# Fitting an antibody to a Streptomyces I36 peptidase inhibitor

How does an antibody grip a surface that mixes greasy side chains with charged ones? Covering nonpolar groups is generally favorable, but a polar group shut away from water needs a new partner. The strands and loops of this site, on a family I36 peptidase inhibitor from Streptomyces, present both kinds.

Target sequence: MFRKIFVVAAAATLFGLATVPAQAASGPPSGAPCSVGSTSTICFAAYGDHIWVKDTKADGHAAVGLWVYSSDLATGHYCANATGAKGGWKDCNYNMRENVQIRFRSYSRAHADDNEHWVSGTASPLFYANTGG

Starting antibody Fv: VH: EVQLQQSGAELVRAGSSVKMSCKASGYTFTSYYMNWVKQRPGQGLEWIGYIRPKSGRTKYNEKFKGKTTLTVDKSSSTAYMQLRSLTSEDSAVYFCARGPTHLAGLLNDYWGQGTTLTVSS VL: DISMTQGTSSLSARLGDRVTISCRASQDIDNFLNWYQQKPDGTVSLLIYYANDLQSGVPSRFSGSGSGTDYSLTISTLEQEDIATYFCQQNYTDSGTFGGGTKLEIK

The predicted pose of the binder on its target:
């Protein structure tokens, strides 16, 4: 009946022997719920309140991830990935309320200066998730 | 208490223009689309267009392009619809209806009472 | 453009009946389907959005179901106040096309 023992490898930063570049995640963590559309994908990672957006079609339109609190459908929160279909994931970090439901989807943005309008037919399925506590 | 109060019935001559209003109260006017919907007897509901009060940006059903102009006055929380070059085909009840701009798209969660337009020859 | 078809333009039922009103889209609309009620006095209100989400204040006897191209509105126990015309609407596109309506009457 052992509790886990954490072994932390301490970095010897005083000597400057290794400068380890900050490792950015290349995509959402395993198991994150994802909504997959015809031109984009959005995933929600409850740890740290991350919205991840990928553009999956080379069509000249940015991919936009949209999320709202289920209790406030009037206030949209947007994560735009304008890096194109080969640009990988955009990670947007938020400070969401704890233990509430959100709804999220992605789409191709119809106009470069307007995250609130999408190209018809590009919206991904609407997904629900609970934020972490 | 969301309310959309529309202007009174209109009787106008063919060839003229009309401008009707939709005054909003009980919510933040600039946070919602304002949709306009036409209803002729026996034809059901027909979407005319919307305006985003925050930016003034509009989108019209192609059938109503050139016929219709949507505007807002943010200081009075009022949306307006102007119809031009009126014909008998424009005789209908016209509704304003608000909707959130997000997730549900052009969802019409609260409706005005309607404005009856009668176009006489 | 997406067309919306309500296969029944008029429906008669008795108080207490379970009533189902159907709506079909010309393409997959991914649950972007709303239901509206228009009372005889002309008043329109939202009942259901996103295929099966109940609008605040709407009685629980109303429910929505379906997916893809085929959707339904159900009234589990018909009441006198449910006499109305019911419209479906797609909002998969930003044009917001309505169905032709189903008028519900009491036998």
């Amino acid at each position: 009946m052992f509790r886990k023992i954490f072994v932390v490898a301490a970095a010897a930063t005083l000597f400057g022997l290794a400068t380890v570049p900050a490792q950015a995640a290349s995509g959402p963590p395993s198991g994150a719920p994802c909504s997959v559309g015809s031109t984009s994908t959005i995933c929600f990672a409850a740890y740290g309140d991350h919205i991840w957006v990928k553009d999956t079609k080379a069509d000249g339109h940015a991919a936009v991830g949209l999320w709202v609190y289920s209790s406030d459908l009037a206030t949209g929160h947007y994560c735009a990935n304008a890096t194109g279909a080969k640009g990988g994931w955009k990670d947007c970090n938020y400070n969401m309320r704890e233990n509430v439901q959100i709804r999220f989807r992605s789409y191709s943005r119809a106009h470069a200066d307007d995250n609130e309008h999408w190209v018809s037919g590009t919206a991904s399925p609407l997904f629900y998730a609970n934020t972490g506590g | 208490e969301v309310q959309l109060q529309q202007s009174g019935a209109e009787l106008v001559r063919a060839g003229s223009s009309v401008k009707m209003s939709c005054k909003a109260s009980g919510y933040t006017f600039t946070s919602y689309y304002m949709n306009w919907v036409k209803q002729r007897p026996g034809q059901g509901l027909e979407w005319i267009g919307y305006i985003r009060p925050k930016s003034g940006r509009t989108k019209y059903n192609e059938k109503f392009k050139g016929k219709t102009t949507l505007t807002v006055d943010k200081s009075s929380s009022t949306a307006y619809m102007q119809l031009r070059s009126l014909t008998s085909e424009d005789s209908a009840v016209y509704f304003c209806a608000r909707g959130p701009t997000h997730l549900a798209g052009l969802l019409n969660d609260y409706w005005g009472q309607g404005t009856t337009l009668t176009v006489s020859s | 453009d997406i067309s919306m078809t309500q296969g029944t333009s008029s429906l008669s039922a008795r108080l207490g009946d379970r009533v189902t009103i159907s709506c079909r889209a010309s393409q997959d609309i991914d649950n972007f389907l709303n239901w509206y009620q228009q009372k005889p006095d002309g008043t329109v209100s939202l009942l259901i959005y996103y295929a099966n989400d109940l609008q605040s204040g709407v009685p629980s006897r109303f429910s929505g179901s379906g997916s893809g191209t085929d959707y339904s509105l159900t009234i589990s126990t018909l009441e006198q106040e449910d006499i109305a015309t019911y419209f479906c609407q797609q909002n998969y596109t930003d044009s917001g096309t309505f169905g032709g309506g189903t008028k519900l009457e009491i036998k």

Numbering runs sequentially along each chain. Antibody residues are labelled heavy-chain or light-chain, and all others belong to the target. Every structure and binding effect here comes from computation rather than measurement. Each variant is built on, and compared with, the reference, meaning the best design so far.

## Loops around the site

What does heavy-chain R52Q + H102W do? Heavy-chain Arg52 rests against Glu116 and His117. Heavy-chain His102 touches Leu66, Thr75 and Glu116, and hydrogen-bonds to Tyr78 and the backbone of Ala74 and Gly76.

Prediction: Binding is about the same, and the reference stays. The glutamine hydrogen-bonds to Glu116, while the tryptophan moves onto Val68, Leu73, Arg103 and Leu126. New nonpolar contact may offset the histidine's lost hydrogen bonds.

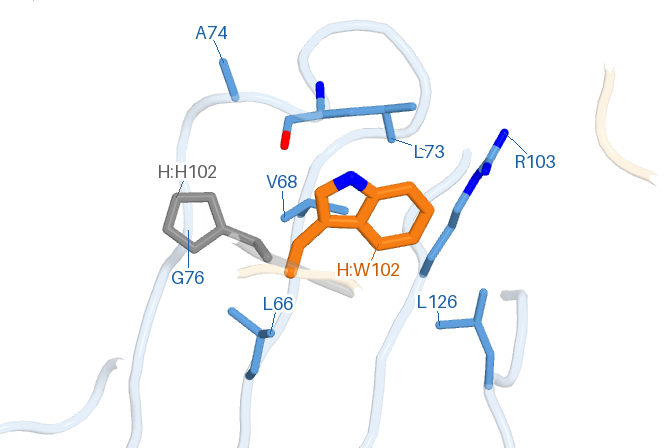
Heavy-chain H102W near Leu66, Val68, Leu73 and Leu126, with the old side chain gray, the new one orange and target residues blue. These views use one predicted model apiece and draw its polar contacts as dashes; the text goes by what most predictions agree on, which may be fewer bonds.

What about light-chain D30F, which replaces an aspartate lying against Pro125?

Prediction: Binding hardly differs, so the reference is kept. Aromatic rings can stack on proline, but this one finds no lasting contact, suggesting that the old contact is worth little in this pose.

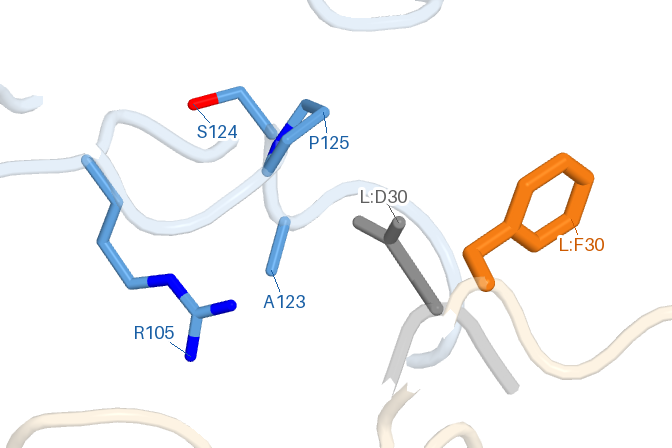
Light-chain D30F near Arg105, Ala123, Ser124 and Pro125.

How does heavy-chain Y32R + light-chain D94S fare? The tyrosine covers Ala74, and the aspartate only grazes His117 and Ser120.

Prediction: The pair impairs binding and is dropped. No reliable pose emerges, so contacts cannot explain the loss, though arginine is plausibly a poor cover for alanine's methyl group.

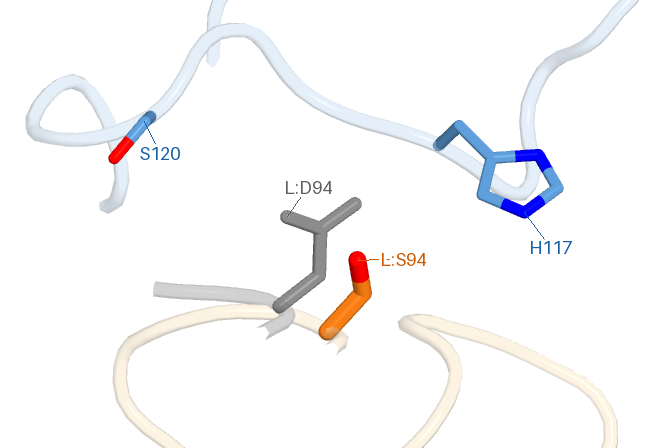
Light-chain D94S near His117 and Ser120.

## Heavy-chain CDR3 and its neighbors

What follows from heavy-chain A104L + light-chain N91A, at two positions with no consistent target contact?

Prediction: Binding is much stronger, and this variant becomes the reference. The leucine settles among Leu66, Trp67, Val68, Arg103, Phe104, Arg105 and Leu126, while the new alanine stays clear of the target.

The pose shifts. Heavy-chain Thr101 now hydrogen-bonds to Glu116, heavy-chain Leu103 reaches Tyr107, and heavy-chain His102 trades its bonds to Ala74 and Tyr78 for one to the Leu73 backbone. Burying leucine against this largely nonpolar patch is the likely gain, although the two changes are not separated.

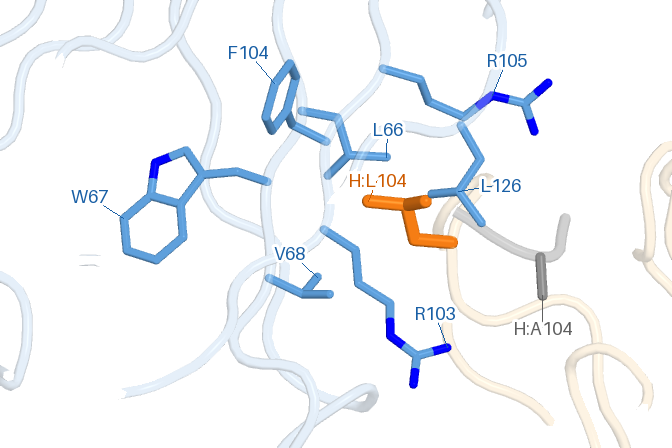
Heavy-chain A104L among Leu66, Trp67, Val68, Arg103, Phe104, Arg105 and Leu126.

What happens with heavy-chain L104V + light-chain Y50F? The leucine occupies the patch around Val68, and the tyrosine leans on Leu126.

Prediction: Binding is far weaker, leaving the reference in place. Phenylalanine still meets Leu126, but valine loses hold of the patch, and the salt bridge from heavy-chain Arg52 to Glu116 disappears. Valine is probably too short, though the missing tyrosine hydroxyl could also matter.

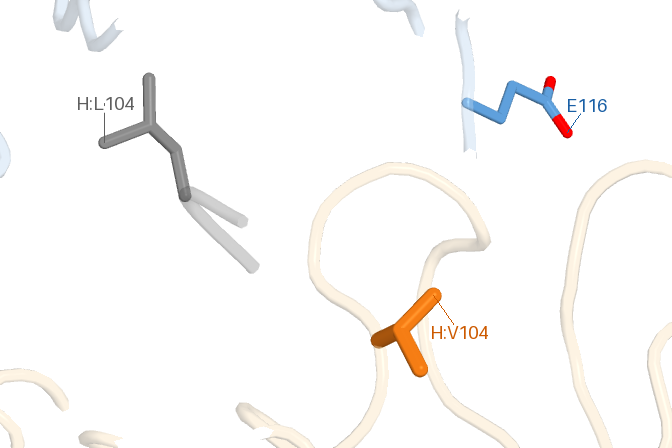
Heavy-chain L104V with Glu116 drawn and the old binder overlaid on the new pose.

What is the effect of heavy-chain R52T + P100Y? The arginine forms a salt bridge with Glu116, and the proline sits against Ala74.

Prediction: Binding weakens, and neither change is kept. Threonine merely brushes Asp114 and Glu116, while tyrosine retains the Ala74 contact. The pose moves, taking heavy-chain Leu103 from Tyr107 and Trp118 to Leu66 and Val68. Losing either the charge pair or proline's hold on loop shape could be responsible.

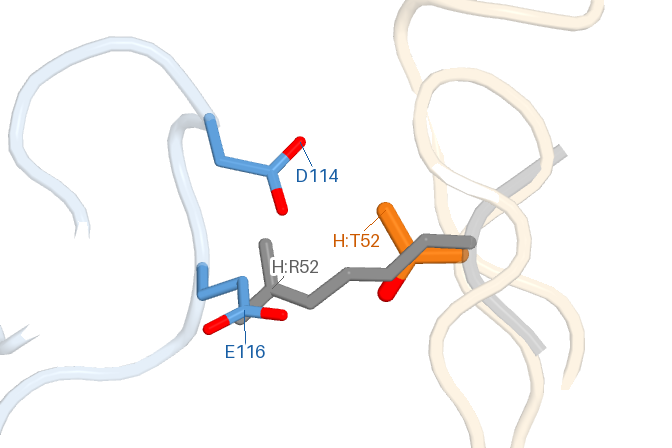
Heavy-chain R52T near Asp114 and Glu116, with the old binder overlaid on the new pose.

How does heavy-chain Y32S, replacing the ring that covers Ala74, affect binding?

Prediction: This single change greatly impairs binding and is discarded. Serine scarcely reaches Ala74. Heavy-chain Thr101 also loses its bond to Glu116, and light-chain contacts with Leu126 and Trp118 lapse. The ring seems to brace the wider interface, which would also fit the earlier result with arginine here.

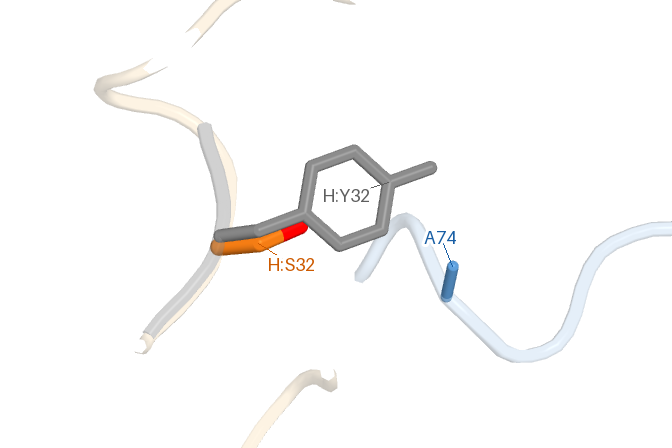
Heavy-chain Y32S beside Ala74, with the old binder overlaid on the new pose.

What does heavy-chain L103Y do to a residue nestled against Tyr107 and Trp118?

Prediction: Binding drops sharply, so the reference stands. The tyrosine leaves both aromatic partners and only skims Leu73 and Leu126. Heavy-chain His102 rearranges, and heavy-chain Leu104 loses Trp67. The longer, rigid ring probably cannot fit where leucine does and displaces its neighbors.

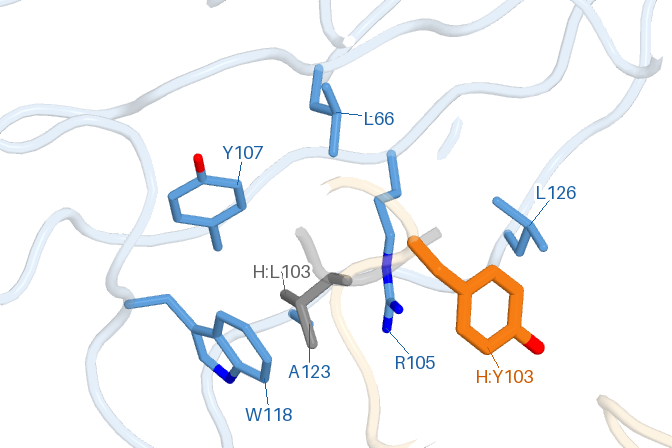
Heavy-chain L103Y with Leu66, Arg105, Tyr107, Trp118 and Leu126.

## Where heavy-chain CDR3 meets the light chain

What comes of heavy-chain L106F + light-chain Y50N? The leucine touches Trp118, and the tyrosine touches Leu126.

Prediction: Much weaker binding rules this pair out. Phenylalanine makes no stable contact, and asparagine lies only at the edge of Arg103. Two nonpolar contacts vanish together, and either loss may account for the decline.

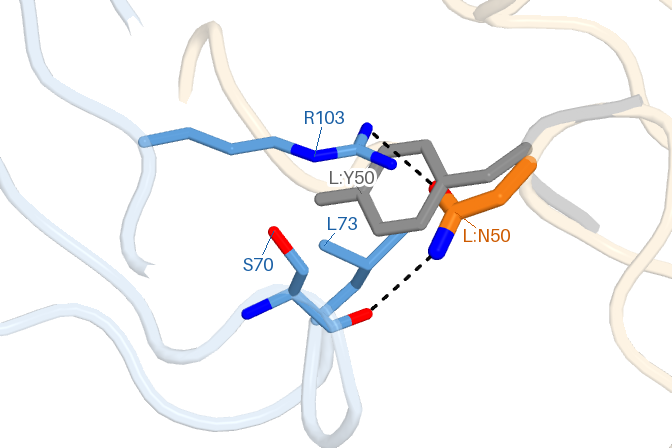
Light-chain Y50N near Ser70, Leu73 and Arg103, with the old binder overlaid on the new pose.

How does heavy-chain T101N + light-chain Y49N compare? The threonine hydrogen-bonds to Glu116, and the tyrosine, a framework residue, lies on Leu73.

Prediction: Binding improves, and both changes enter the reference. Light-chain Asn49 hydrogen-bonds to Arg103, while heavy-chain Asn101 is only loosely in touch with Tyr78 and Glu116. Heavy-chain Arg57 gains His117, but heavy-chain Arg52 loses its salt bridge. A polar partner for Arg103 may help, though these mixed contacts do not settle the cause.

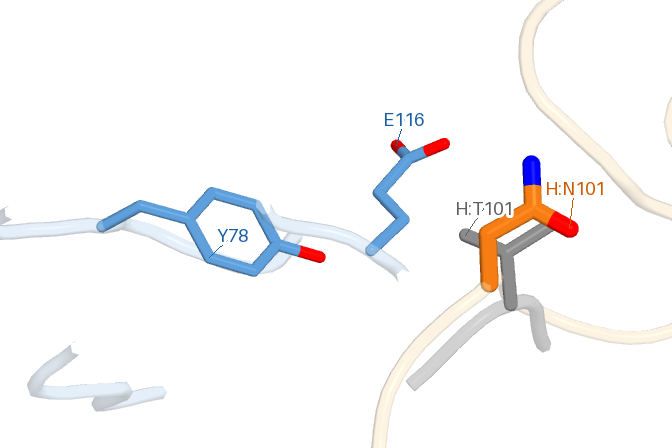
Heavy-chain T101N near Tyr78 and Glu116.

What happens when heavy-chain L104R replaces the leucine lodged among Leu66, Trp67, Val68 and Phe104?

Prediction: Binding is severely impaired, and the leucine stays. The variant has no dependable pose. A likely reason is that arginine brings a positive charge to a greasy patch already flanked by Arg103 and Arg105.

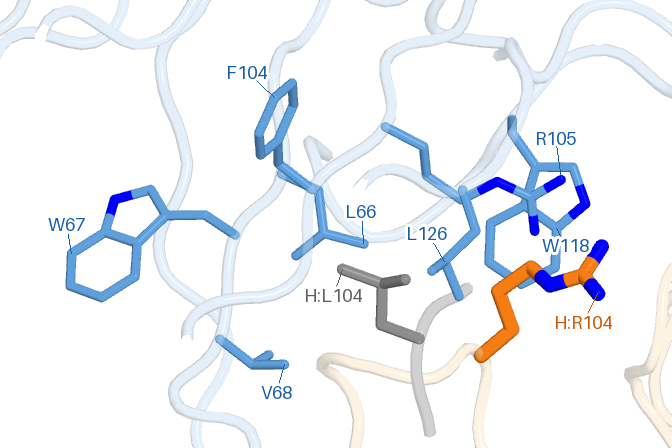
Heavy-chain L104R overlaid on the reference pose, near Leu66, Trp67, Val68, Phe104 and Arg105.

What does heavy-chain Y50H + L107R do? The tyrosine has no regular target contact in the reference, and the leucine just reaches Leu73.

Prediction: Binding is far weaker, and the reference holds. Neither new side chain engages the target. Heavy-chain Arg52 gains salt bridges to Asp114 and Glu116, but contacts elsewhere with His117, Arg103 and Tyr128 go. The replaced residues may support the antibody's own loops, and extra salt bridges do not guarantee a better interface.

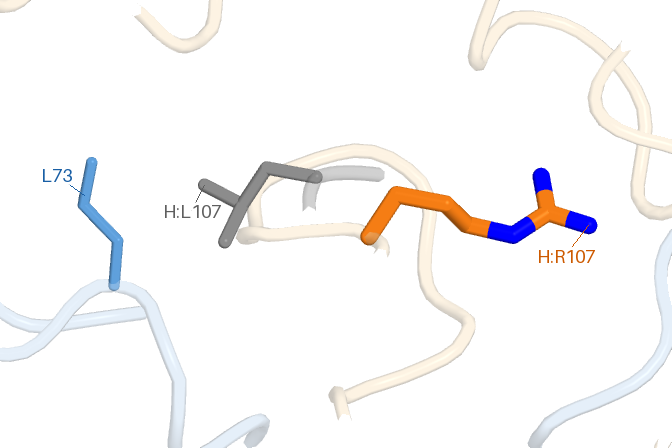
Heavy-chain L107R near Leu73.

How does heavy-chain N101T + L104P fare? The asparagine grazes Tyr78 and Glu116, and the leucine fills the patch around Val68.

Prediction: A large loss of binding leaves the reference as it is, and no trustworthy pose is found. Since an earlier reference accommodates this threonine, proline is the likelier culprit. It has little reach and constrains the backbone.

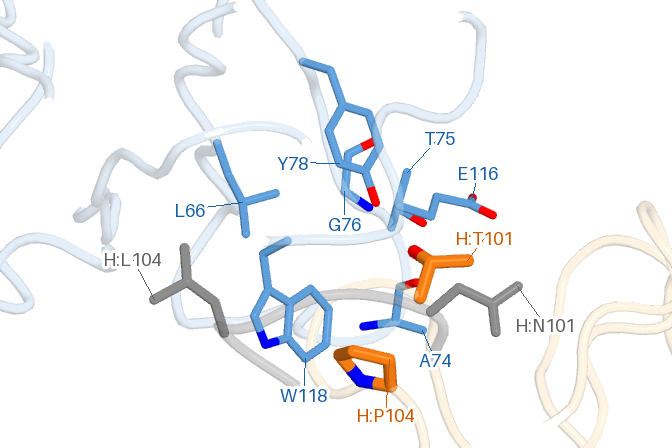
Heavy-chain N101T + L104P overlaid on the reference pose, near Leu66, Ala74, Tyr78, Glu116 and Trp118.

What about heavy-chain L104A + light-chain N52S? The leucine spans the patch from Leu66 to Leu126, whereas the asparagine has no settled target contact.

Prediction: Binding falls steeply, and the variant is set aside. Neither new residue holds the target, and heavy-chain Arg57 slips off His117. Light-chain Ala91 is still present, which supports, without proving, the idea that leucine supplies the earlier large gain.

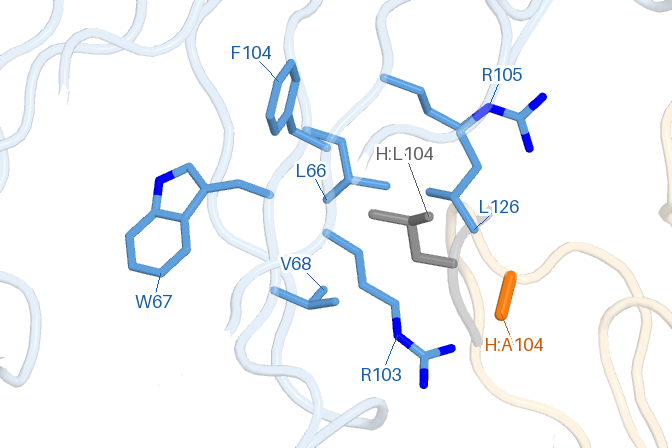
Heavy-chain L104A facing Leu66, Trp67, Val68, Phe104 and Leu126.

## Light-chain loops beside Leu126

What results from light-chain N49Y + Y50H? The asparagine hydrogen-bonds to Arg103, and the tyrosine rests on Leu126 and Tyr128.

Prediction: Binding is stronger, making this the reference. The restored light-chain Tyr49 covers Leu73 again, while light-chain His50 takes over the Arg103 bond and still touches Leu126. Light-chain Asp30 gains Pro125 and a bond to the Leu126 backbone, though heavy-chain Leu104 loses Leu126. Histidine appears to combine ring contact with hydrogen bonding, freeing its neighbor to cover nonpolar surface.

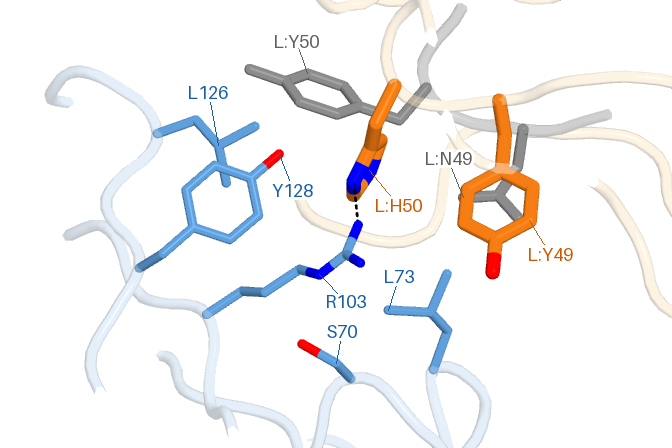
Light-chain N49Y + Y50H near Ser70, Leu73, Arg103, Leu126 and Tyr128.

What does light-chain D30T do, now that the aspartate touches Pro125 and hydrogen-bonds to the Leu126 backbone?

Prediction: The change improves binding and is carried forward. Threonine keeps both contacts. Light-chain Tyr92 adds hydrogen bonds to Arg105 and the Ala123 backbone, and light-chain Asp94 adds one to Trp118, while heavy-chain Leu104 loses Arg103. Threonine may supply the backbone bond without the cost of partly burying a charge, whereas the phenylalanine tried earlier has no polar group to offer.

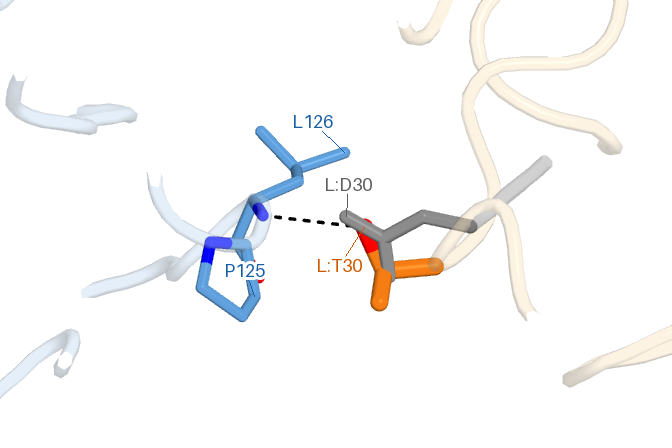
Light-chain D30T beside Pro125 and Leu126.

## What the target wants from a binder

The best design overall carries heavy-chain T101N + A104L and light-chain D30T + Y50H + N91A. Its predicted binding is much stronger than that of the starting antibody, and its interface is modelled with confidence.

Final sequence: VH: EVQLQQSGAELVRAGSSVKMSCKASGYTFTSYYMNWVKQRPGQGLEWIGYIRPKSGRTKYNEKFKGKTTLTVDKSSSTAYMQLRSLTSEDSAVYFCARGPNHLLGLLNDYWGQGTTLTVSS VL: DISMTQGTSSLSARLGDRVTISCRASQDITNFLNWYQQKPDGTVSLLIYHANDLQSGVPSRFSGSGSGTDYSLTISTLEQEDIATYFCQQAYTDSGTFGGGTKLEIK

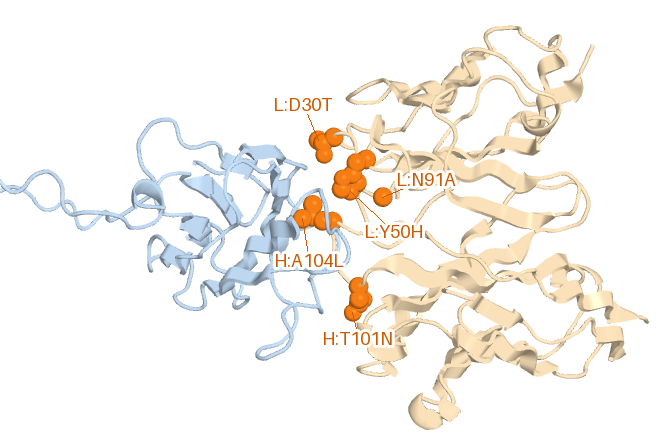
The whole final complex, with the target pale blue, the antibody pale orange and side chains that differ from the start as orange spheres.

The predictions favor a nonpolar core built on two leucines. Heavy-chain Leu104 fills the patch formed by Leu66, Trp67, Val68 and Phe104, and heavy-chain Leu103 fits against Arg105, Tyr107 and Trp118. Rings flank this core, with heavy-chain Tyr32 on Ala74 and light-chain Tyr49 on Leu73.

At the rim, they favor polar side chains with specific partners. Light-chain His50 hydrogen-bonds to Arg103 while covering Leu126, and small, neutral light-chain Thr30 meets Pro125 and the Leu126 backbone. In the final model, heavy-chain Asn101 bonds to Glu116, light-chain Asp53 pairs with Arg103, and heavy-chain Arg57 pairs with Asp114, though their separate contributions are untested.

The clearest things to avoid, by these predictions, are arginine at heavy-chain 104, tyrosine at heavy-chain 103 and serine at heavy-chain 32. Paired changes also argue against shorter side chains or proline at heavy-chain 104, and for caution at heavy-chain 50, 106 and 107, where even residues with little target contact may hold the loops in shape.